# Helices against a YdhG-like domain

A tryptophan sat on a strand within the binding site of the target, a YdhG-like domain-containing protein from Bacteroidota, in the company of several tyrosines and lysine-bearing loops. An 80-residue minibinder lay across this surface on its first two helices. Every structure and effect described here was computed by a predictive model, and binding was never measured.

Target: MAELKTKPENVDIKAFIDALPDEQRDDCNYLLKTMQKITGEKPEFWTGGMIGFGRYTYQGKTCSGEWFPLGFSPRKNYLSIYLLGYIDESDPLLTNLGKFKAGKGCLNIKRLSDIDKPVLEQIIKNNNKK

Starting binder: SLTPAEILGEDAARLIAEMVEDGEESKKAKIIKSGMLDAFFEVAEELGIDPEEAIRKYAKFIKSPKARREFIRLVREAGQ

The two are predicted to dock like this:
Amino acid sequence: MAELKTKPENVDIKAFIDALPDEQRDDCNYLLKTMQKITGEKPEFWTGGMIGFGRYTYQGKTCSGEWFPLGFSPRKNYLSIYLLGYIDESDPLLTNLGKFKAGKGCLNIKRLSDIDKPVLEQIIKNNNKK
Amino acid sequence: SLTPAEILGEDAARLIAEMVEDGEESKKAKIIKSGMLDAFFEVAEELGIDPEEAIRKYAKFIKSPKARREFIRLVREAGQ
């Protein structure tokens, strides 16, 4: 049984976000507050610059580990929003979200000004119930 | 002493190998795998790590030739 090494790390999230370019910093501060408010979970910094809210224990046949039901990550040119709960690409919420690209496990958004924040918040709320 | 890219690459390889060898792929497992691969590629790009180098380093955690080919395919696809 192999244990996954991706896990929460002891990194100062405020310092990490404060070091980002201004536009990403503002967007990340919004996501941090919004996701914490919706989930009631304390944010944790994960391997590779992901900020997760909550814990999900993955127990597979040959490996096990931790993951997070909800999170985000600032990348060089976009923000990734990770949703462990499934969202159907035909969901009307995605139609009304605005400018994004669907990744294989995330929503990729260049700037939060490109999307409808109330719609994003509803997507996060729906993910939190699953 | 493992770097974030090495950690994410190893974990992604293990998850892919498990899914291929077991013949099952739950929706949550797909999402976790995809999230790790996305994070791995972004970190690797920031560090200048070539996808082919990443394949050489992490395919070793996959014993099944079928699973190894699938891992390689996913890494190359994501690197495009």
């Amino acid at each position: 049984m192999a244990e996954l090494k991706t896990k929460p790390e002891n990194v100062d999230i405020k310092a990490f976000i404060d070091a980002l370019p201004d536009e990403q910093r503002d967007d990340c501060n919004y996501l941090l507050k919004t996701m914490q408010k919706i989930t009631g979970e304390k944010p944790e910094f994960w391997t590779g610059g992901m900020i997760g809210f909550g814990r999900y224990t993955y127990q597979g046949k040959t490996c096990s580990g931790e993951w997070f039901p909800l999170g985000f990550s600032p990348r060089k040119n976009y923000l990734s929003i990770y949703l462990l709960g499934y969202i159907d690409e035909s969901d009307p919420l995605l139609t009304n979200l605005g400018k994004f690209k669907a990744g294989k496990g995330c929503l990729n958004i260049k700037r939060l000004s490109d999307i409808d924040k109330p719609v994003l918040e509803q997507i996060i709320k729906n993910n939190n119930k699953k | 002493s493992l770097t974030p890219a090495e950690i994410l690459g190893e974990d992604a390889a293990r998850l892919i190998a498990e899914m291929v060898e077991d013949g099952e792929e739950s929706k949550k497992a797909k999402i976790i795998k995809s999230g790790m691969l996305d994070a791995f590629f972004e970190v690797a790009e920031e560090l200048g790590i070539d996808p082919e180098e990443a394949i050489r380093k992490y395919a070793k955690f996959i014993k099944s030739p079928k699973a190894r080919r699938e891992f390689i395919r996913l890494v190359r696809e994501a690197g495009q």

Each round mutated the template, meaning the best design so far. Residues belong to the binder unless assigned to the target.

## Around the target's N-terminal segment

Round 1 introduced E10D/D11Q/L15R into helix 1. E10 had grazed target K5, D11 had hydrogen-bonded to target K5 and T6, and L15 had rested against target L4 and Y58. The set was predicted to destabilize the complex severely. No reliable pose emerged, so lost hydrogen bonds and a charge in a hydrophobic spot were only possible causes.

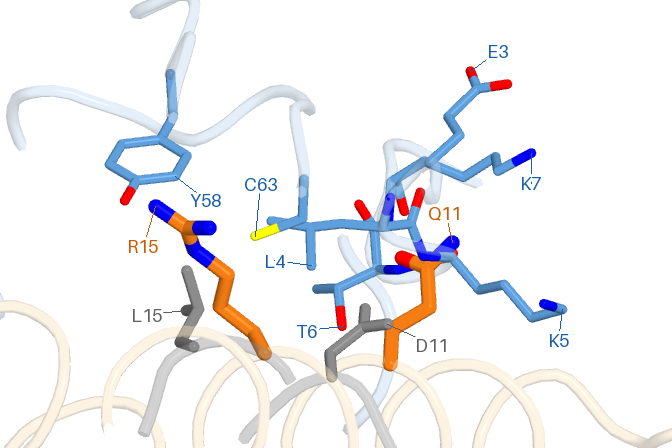
D11Q and L15R overlaid on the template's pose near target L4, K5, T6 and Y58, with old side chains gray, new ones orange and target residues blue. In every panel, a dashed line is a polar contact in that particular model; the discussion ignores those that don't recur across predictions.

In round 2, L8F/I32L/M36Y changed three hydrophobic residues. L8 had touched target T6, I32 target Y56, Y58 and W67, and M36 target T6 and W67. The computed effect was strongly unfavorable, and the binder could not be placed with confidence. Larger or differently branched side chains may not have fitted.

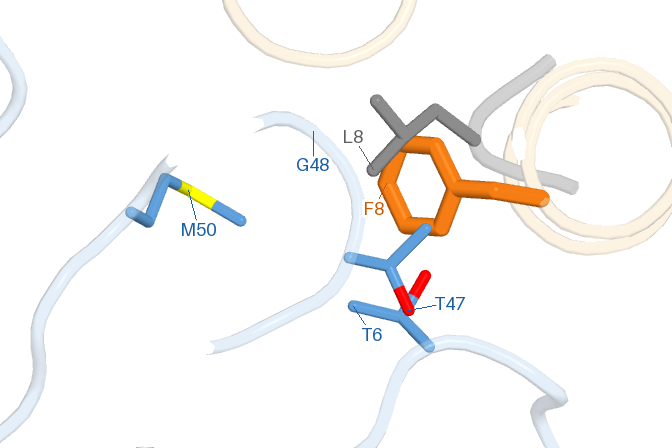
L8F overlaid on the template's pose beside target T6, T47, G48 and M50.

Round 3 tested D11S alone. The aspartate had bonded to the backbone of target K5 and T6 and to the T6 hydroxyl. A large destabilization was predicted. Serine kept the backbone bonds but missed the hydroxyl, suggesting that the carboxylate's reach and charge mattered.

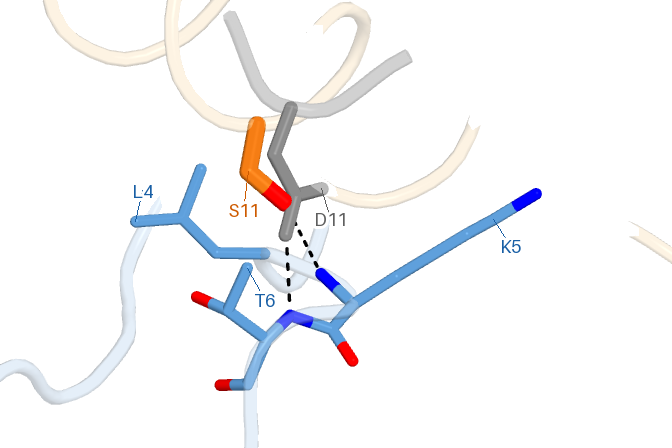
D11S beside target L4, K5 and T6.

## Along helix 1 and the target's G60–C63 loop

Round 4 combined R14Q/E18K/E77Q. R14 had leaned on target A2, E18 had hydrogen-bonded to target Y58 and the K61–C63 backbone, and E77 had skimmed target K104. The combination was computed to be unfavorable. K18 held only target C63, and both glutamines made marginal contact. The lost bonds of E18 were a possible cost, but no mutation was isolated.

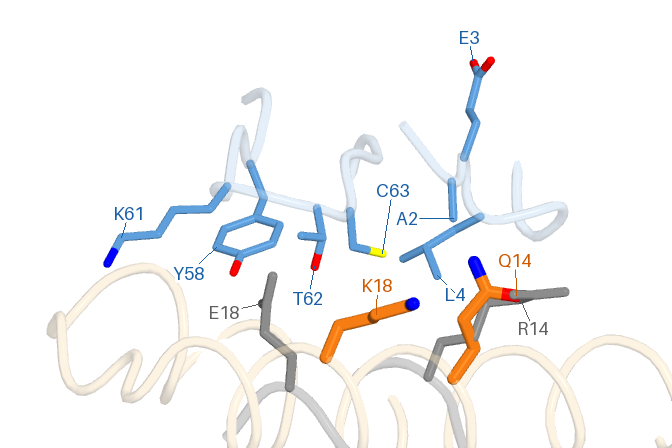
E18K and R14Q with target A2, L4, Y58 and K61–C63.

L2K/A44L followed in round 5. L2 had lain against target K5, while A44 had no lasting contact. The pair was predicted to stabilize the complex and entered the template. Neither new residue engaged the target steadily, and mixed gains and losses elsewhere offered no clear explanation.

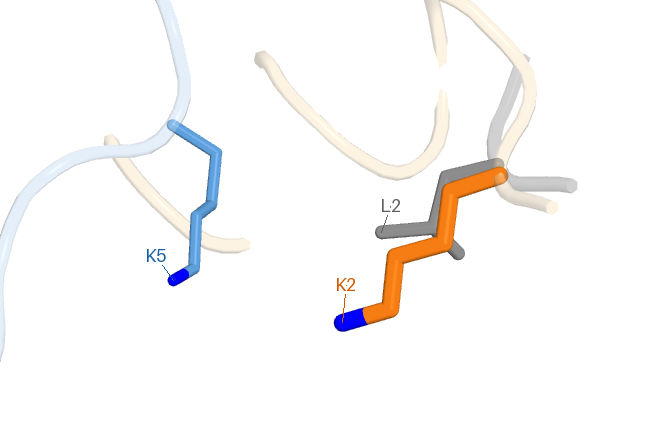
L2K near target K5.

Round 6 made E18K by itself. In this template, E18 had touched target G60 and C63 and bonded to the K61 and T62 backbone. The mutation was computed to be favorable and was kept. K18 lay along target T62 and C63, and D22 gained a hydrogen bond to target T62, perhaps compensating. The setback in round 4 therefore probably involved the other mutations or the earlier template.

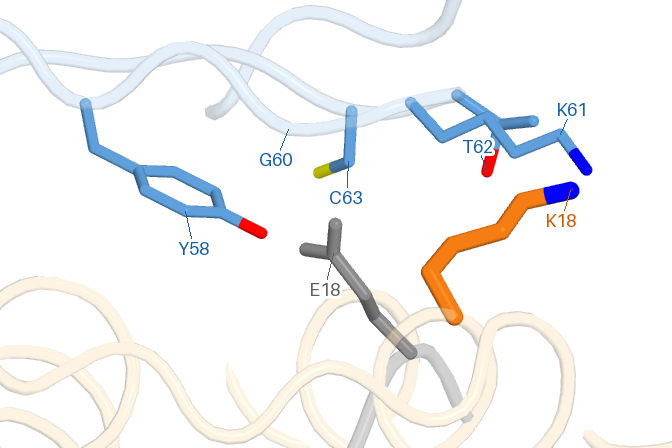
E18K beside target Y58 and G60–C63.

In round 7, the mutations were R14L/D22H/K30Q. R14 had touched target A2, D22 had bonded to target T62, and K30 had lacked a steady partner. Predicted stability was essentially unchanged, so the template stayed. L14 still met target A2, H22 only brushed target T62, and Q30 bonded to target Y86. Gains and losses may have cancelled.

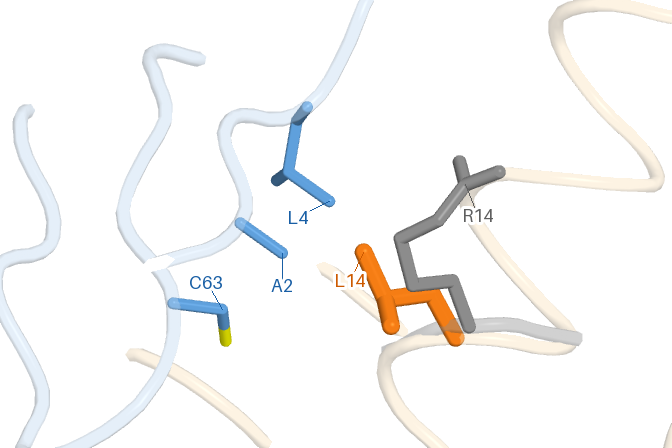
R14L with target A2, L4 and C63.

## The target's central strands and flanking loops

Round 8 placed A29Q/I32T/A39I in helix 2. A29 had touched target Y58, I32 the target's Y56/Y58/W67 cluster, and A39 target M50. The changes were predicted to destabilize the complex. Q29 left target Y58, and T32 bonded to target Y56 but lost W67, although I39 reached target W67 and Y82. A small polar residue plausibly covered the aromatic cluster less well.

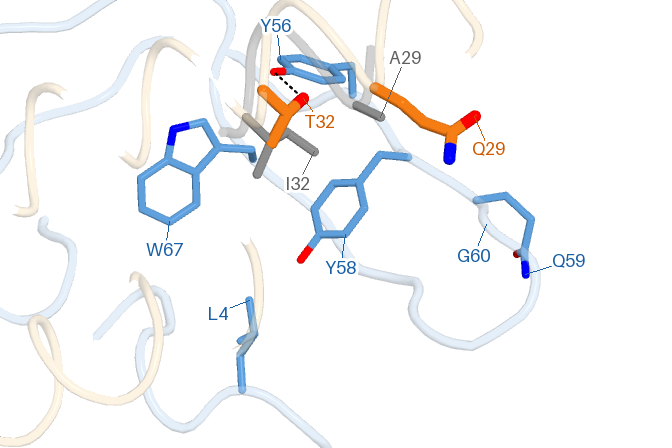
I32T and A29Q among target Y56, Y58, Q59 and W67.

Round 9 paired D11S/K30Q. D11 had gripped target L4, K5 and T6, whereas K30 had made no stable contact. The computed result was unfavorable. S11 retained only a backbone bond to target K5, and Q30 scarcely reached target Y86. Given round 3, the serine was the likelier cause.

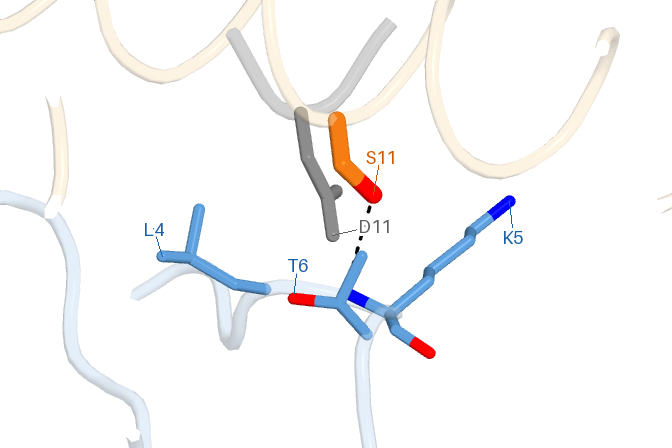
D11S against target L4, K5 and T6.

I7R/E24I, in round 10, replaced an isoleucine lying on target K5 and T47 and a glutamate lying on target Y58. It was predicted to destabilize the complex greatly, and no trustworthy pose remained. Repulsion between R7 and target K5 was one possibility, though position 24 could also have contributed.

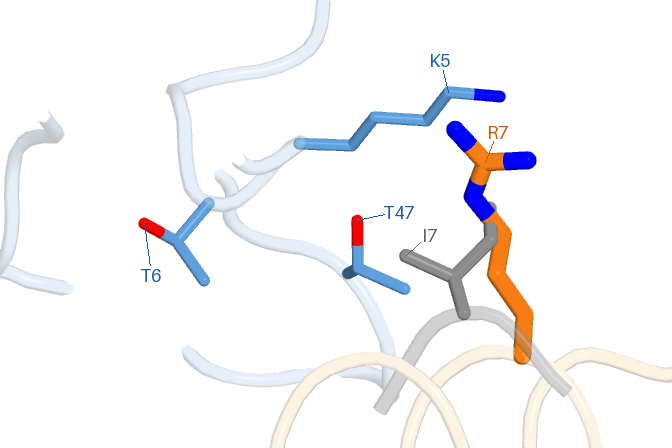
I7R near target K5, T6 and T47.

Round 11 brought E24R/A39K/E45D. E24 had touched target Y58, A39 had touched target M50, and E45 had bonded to target Y78. Together the mutations were computed to be unfavorable. K39 found hydrogen bonds to target G48 and S73, but R24 and D45 both lost their tyrosine partners, which may have outweighed that gain.

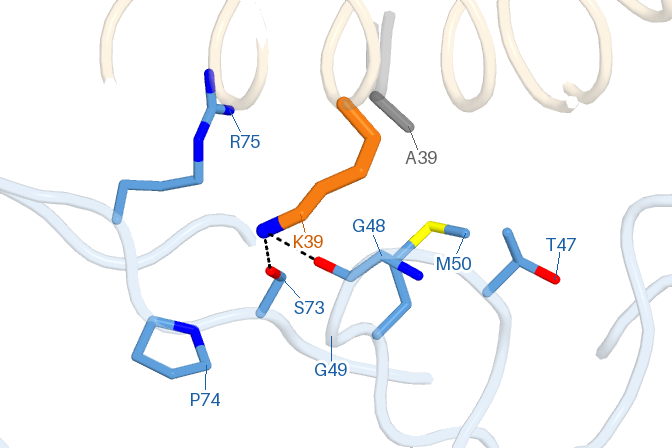
A39K with target G48, G49, M50 and S73.

## Target Y58 and the end of helix 1

Round 12 applied R14L/K18E/E24D. R14 had contacted target A2, K18 target T62 and C63, and E24 target Y58. The prediction was a more stable complex, and this became the template. L14 spread across target A2, L4 and C63, E18 again bonded to target K61 and T62, and D24 bonded to target Y58. Since the opposite change at position 18 had helped in round 6, its preference seemed to depend on its neighbors.

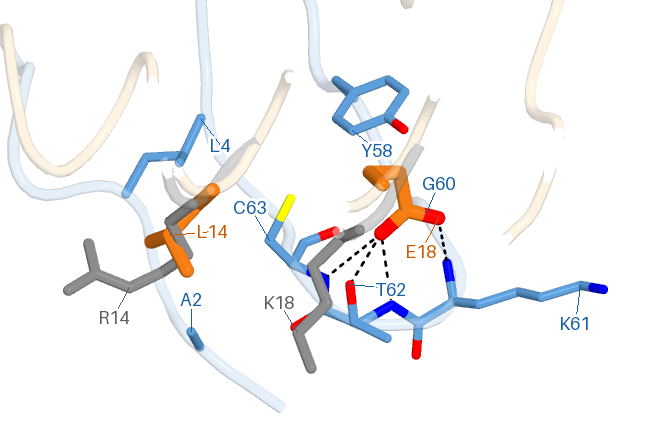
K18E and R14L with target A2, L4, Y58 and G60–C63.

Round 13 tried D22H/K30Q/V43I. D22 had rested on target K61 and K30 on target Y86, while V43 had hardly reached target G48 and R75. Computed to be favorable, all three were carried forward. H22 lay against target K61 and T62, I43 settled on target G48, and Q30 had no steady contact. D22H and K30Q had been part of a neutral set in round 7, so the extra reach of I43 was a plausible cause, but the template had also changed.

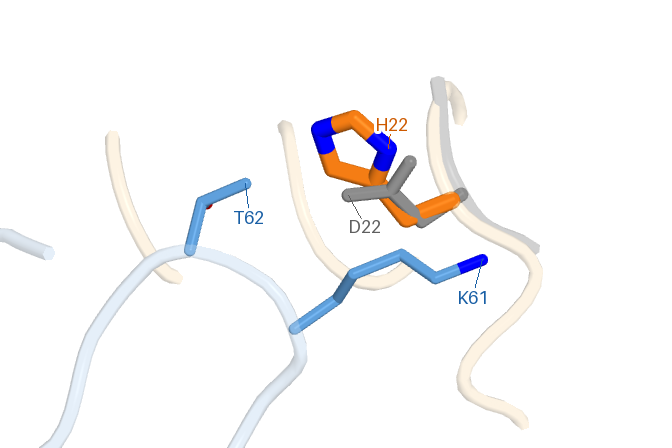
D22H beside target K61 and T62.

## The start of helix 1

In round 14, P4V/I7D altered a proline that had grazed target T47 and G48 and an isoleucine that had covered target K5, T6 and T47. The pair was computed to be highly unfavorable. V4 remained peripheral and D7 touched only target K5, while E10 gained a salt bridge to that lysine. Taken with round 10, this suggested that position 7 needed hydrophobic bulk rather than either charge, although losing the proline might have mattered too.

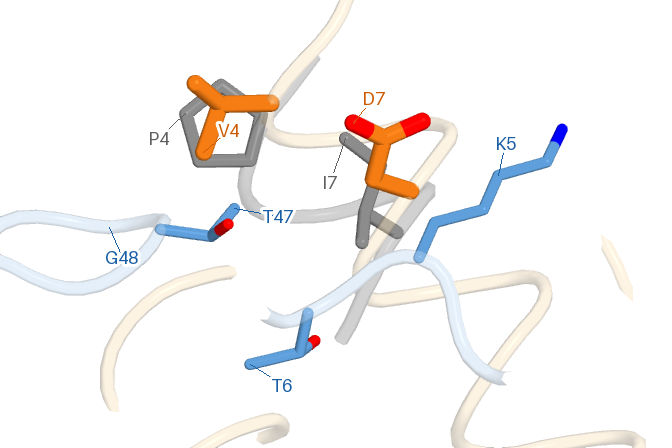
I7D and P4V near target K5, T6, T47 and G48.

Round 15 made I7D/D11Y/E46D. I7 and D11 had both held target T6 and nearby residues, and E46 had engaged target R75 and K76. Severe destabilization was predicted. D7 lost steady contact, and Y11 leaned on target L4 and K5 without hydrogen bonds. D46 preserved the old contacts, so the damage probably lay in helix 1.

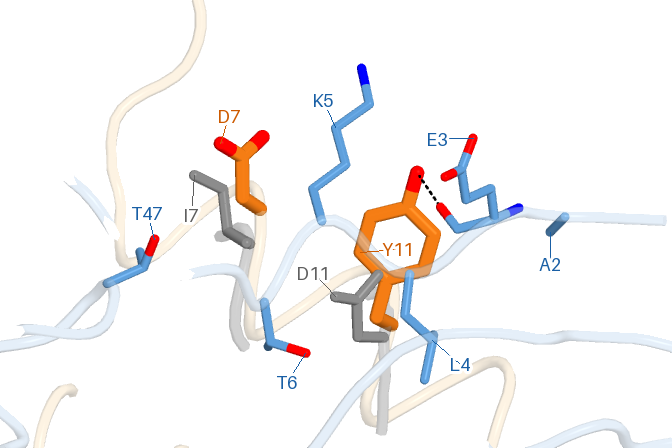
D11Y and I7D with target L4, K5, T6 and T47.

## Helix 2 and the rim of the site

Round 16 tested E45F, replacing a glutamate that had hydrogen-bonded to target Y78. The mutation was predicted to destabilize the complex. F45 found no lasting partner, so the tyrosine was apparently better served by a hydrogen-bond acceptor than by another ring.

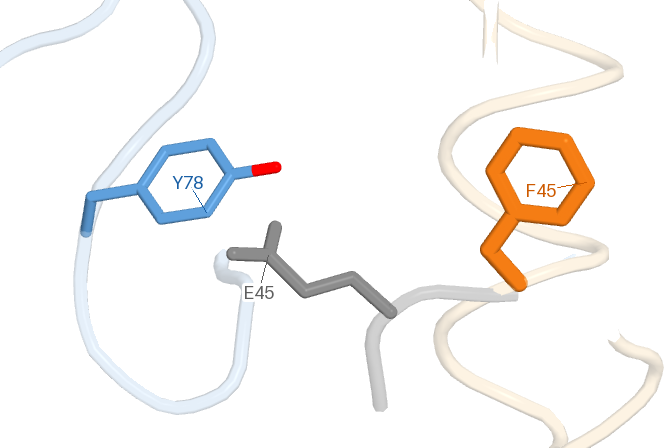
E45F beside target Y78.

L37E/E77L, in round 17, changed two partners of target K104: L37 had pressed against it, and E77 had formed a salt bridge with it. The computed effect was very unfavorable. E37 took over the salt bridge and L77 disengaged. Charge pairing alone thus seemed insufficient, and L37 may also have supported the binder's own fold.

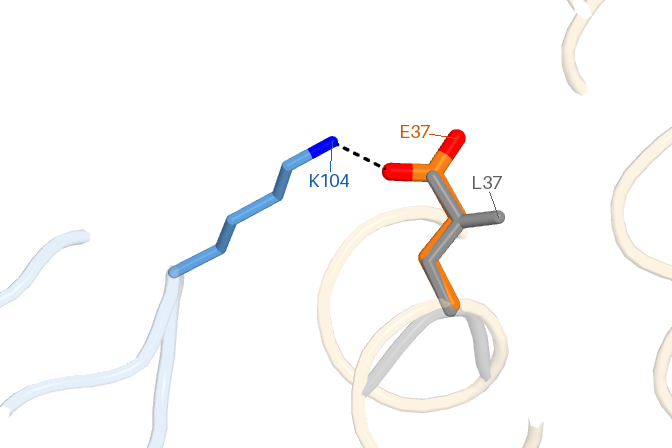
L37E next to target K104.

Round 18 introduced D24E/E42G. D24 had bonded to target Y58, and E42 had made a salt bridge to target R75 and hydrogen bonds to target S80 and Y82. The pair was computed to be about neutral and was not adopted. E24 kept the bond to target Y58, while G42 gave up nearly all contact. A new salt bridge from E46 to target R75 may have compensated, but the contacts did not fully explain this tolerance.

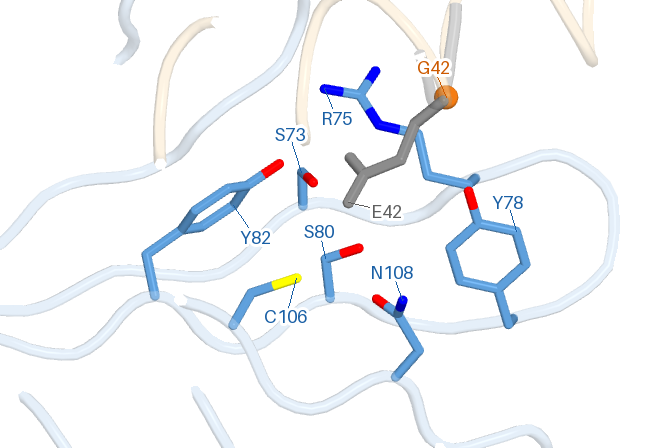
E42G among target R75, Y78, S80 and Y82.

In round 19, the set was S26G/K28D/I31L. S26 had skimmed target Y58, K28 had touched target Y56 and bonded to the T57 backbone, and I31 had rested on target L84 and G85. It was predicted to destabilize the complex. G26 made no steady contact, L31 kept the same partners, and D28 lost the backbone bond. That loss was a likely contributor, since an aspartate side chain cannot donate a hydrogen bond as lysine can.

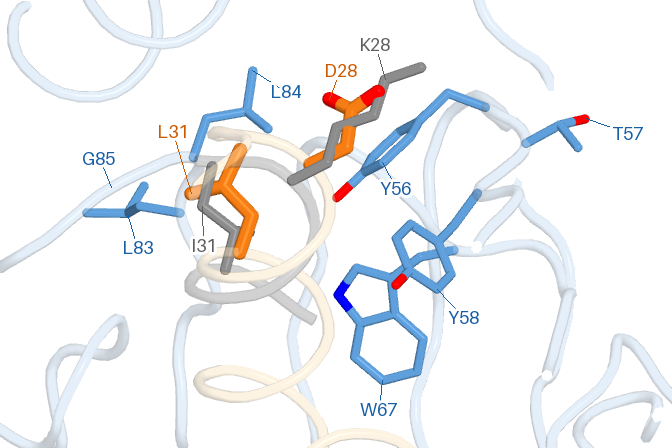
I31L and K28D with target Y56, T57, L84 and G85.

## The whole interface

The best design was the template from round 13, which differed from the start by L2K/R14L/D22H/E24D/K30Q/V43I/A44L. Its complex was predicted to be far more stable than the starting one, with a confidently modelled interface.

Final binder: SKTPAEILGEDAALLIAEMVEHGDESKKAQIIKSGMLDAFFEILEELGIDPEEAIRKYAKFIKSPKARREFIRLVREAGQ

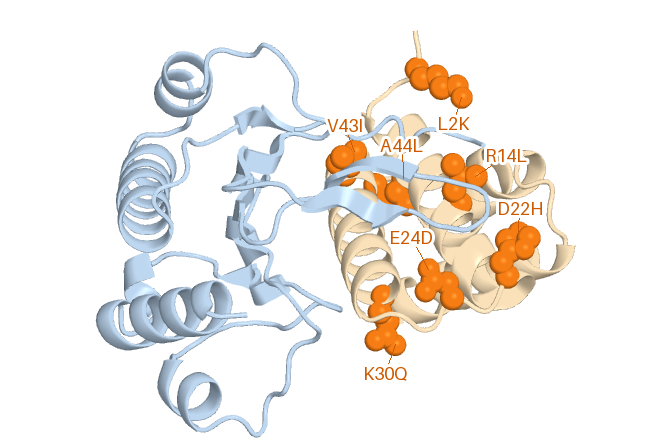
The final complex, with the target pale blue, the binder pale orange and side chains that differ from the start as orange spheres.

At the target's N-terminal segment, the predictions most clearly favored aspartate at binder position 11, bonding to both backbone and hydroxyl. They also favored glutamate at 45 opposite target Y78. Single mutations supported both preferences.

Combined mutations pointed, less directly, to hydrophobic residues: I7, L8, L14 and L15 along the target's N-terminal segment, I32 and M36 over target W67, L37 beside target K104, and I43 on target G48. Around these, the predictions favored an acid at 24 for target Y58 and lysine at 28 for the target T57 backbone. The target's G60–C63 loop accepted glutamate or lysine at 18 depending on context, and E42 appeared replaceable despite its many contacts. The changes to avoid were serine at 11 and phenylalanine at 45 and, with less certainty, larger residues at 11, charge at 7, 15 or 37, aromatic rings at 8 and 36, and reshaping or shrinking I32.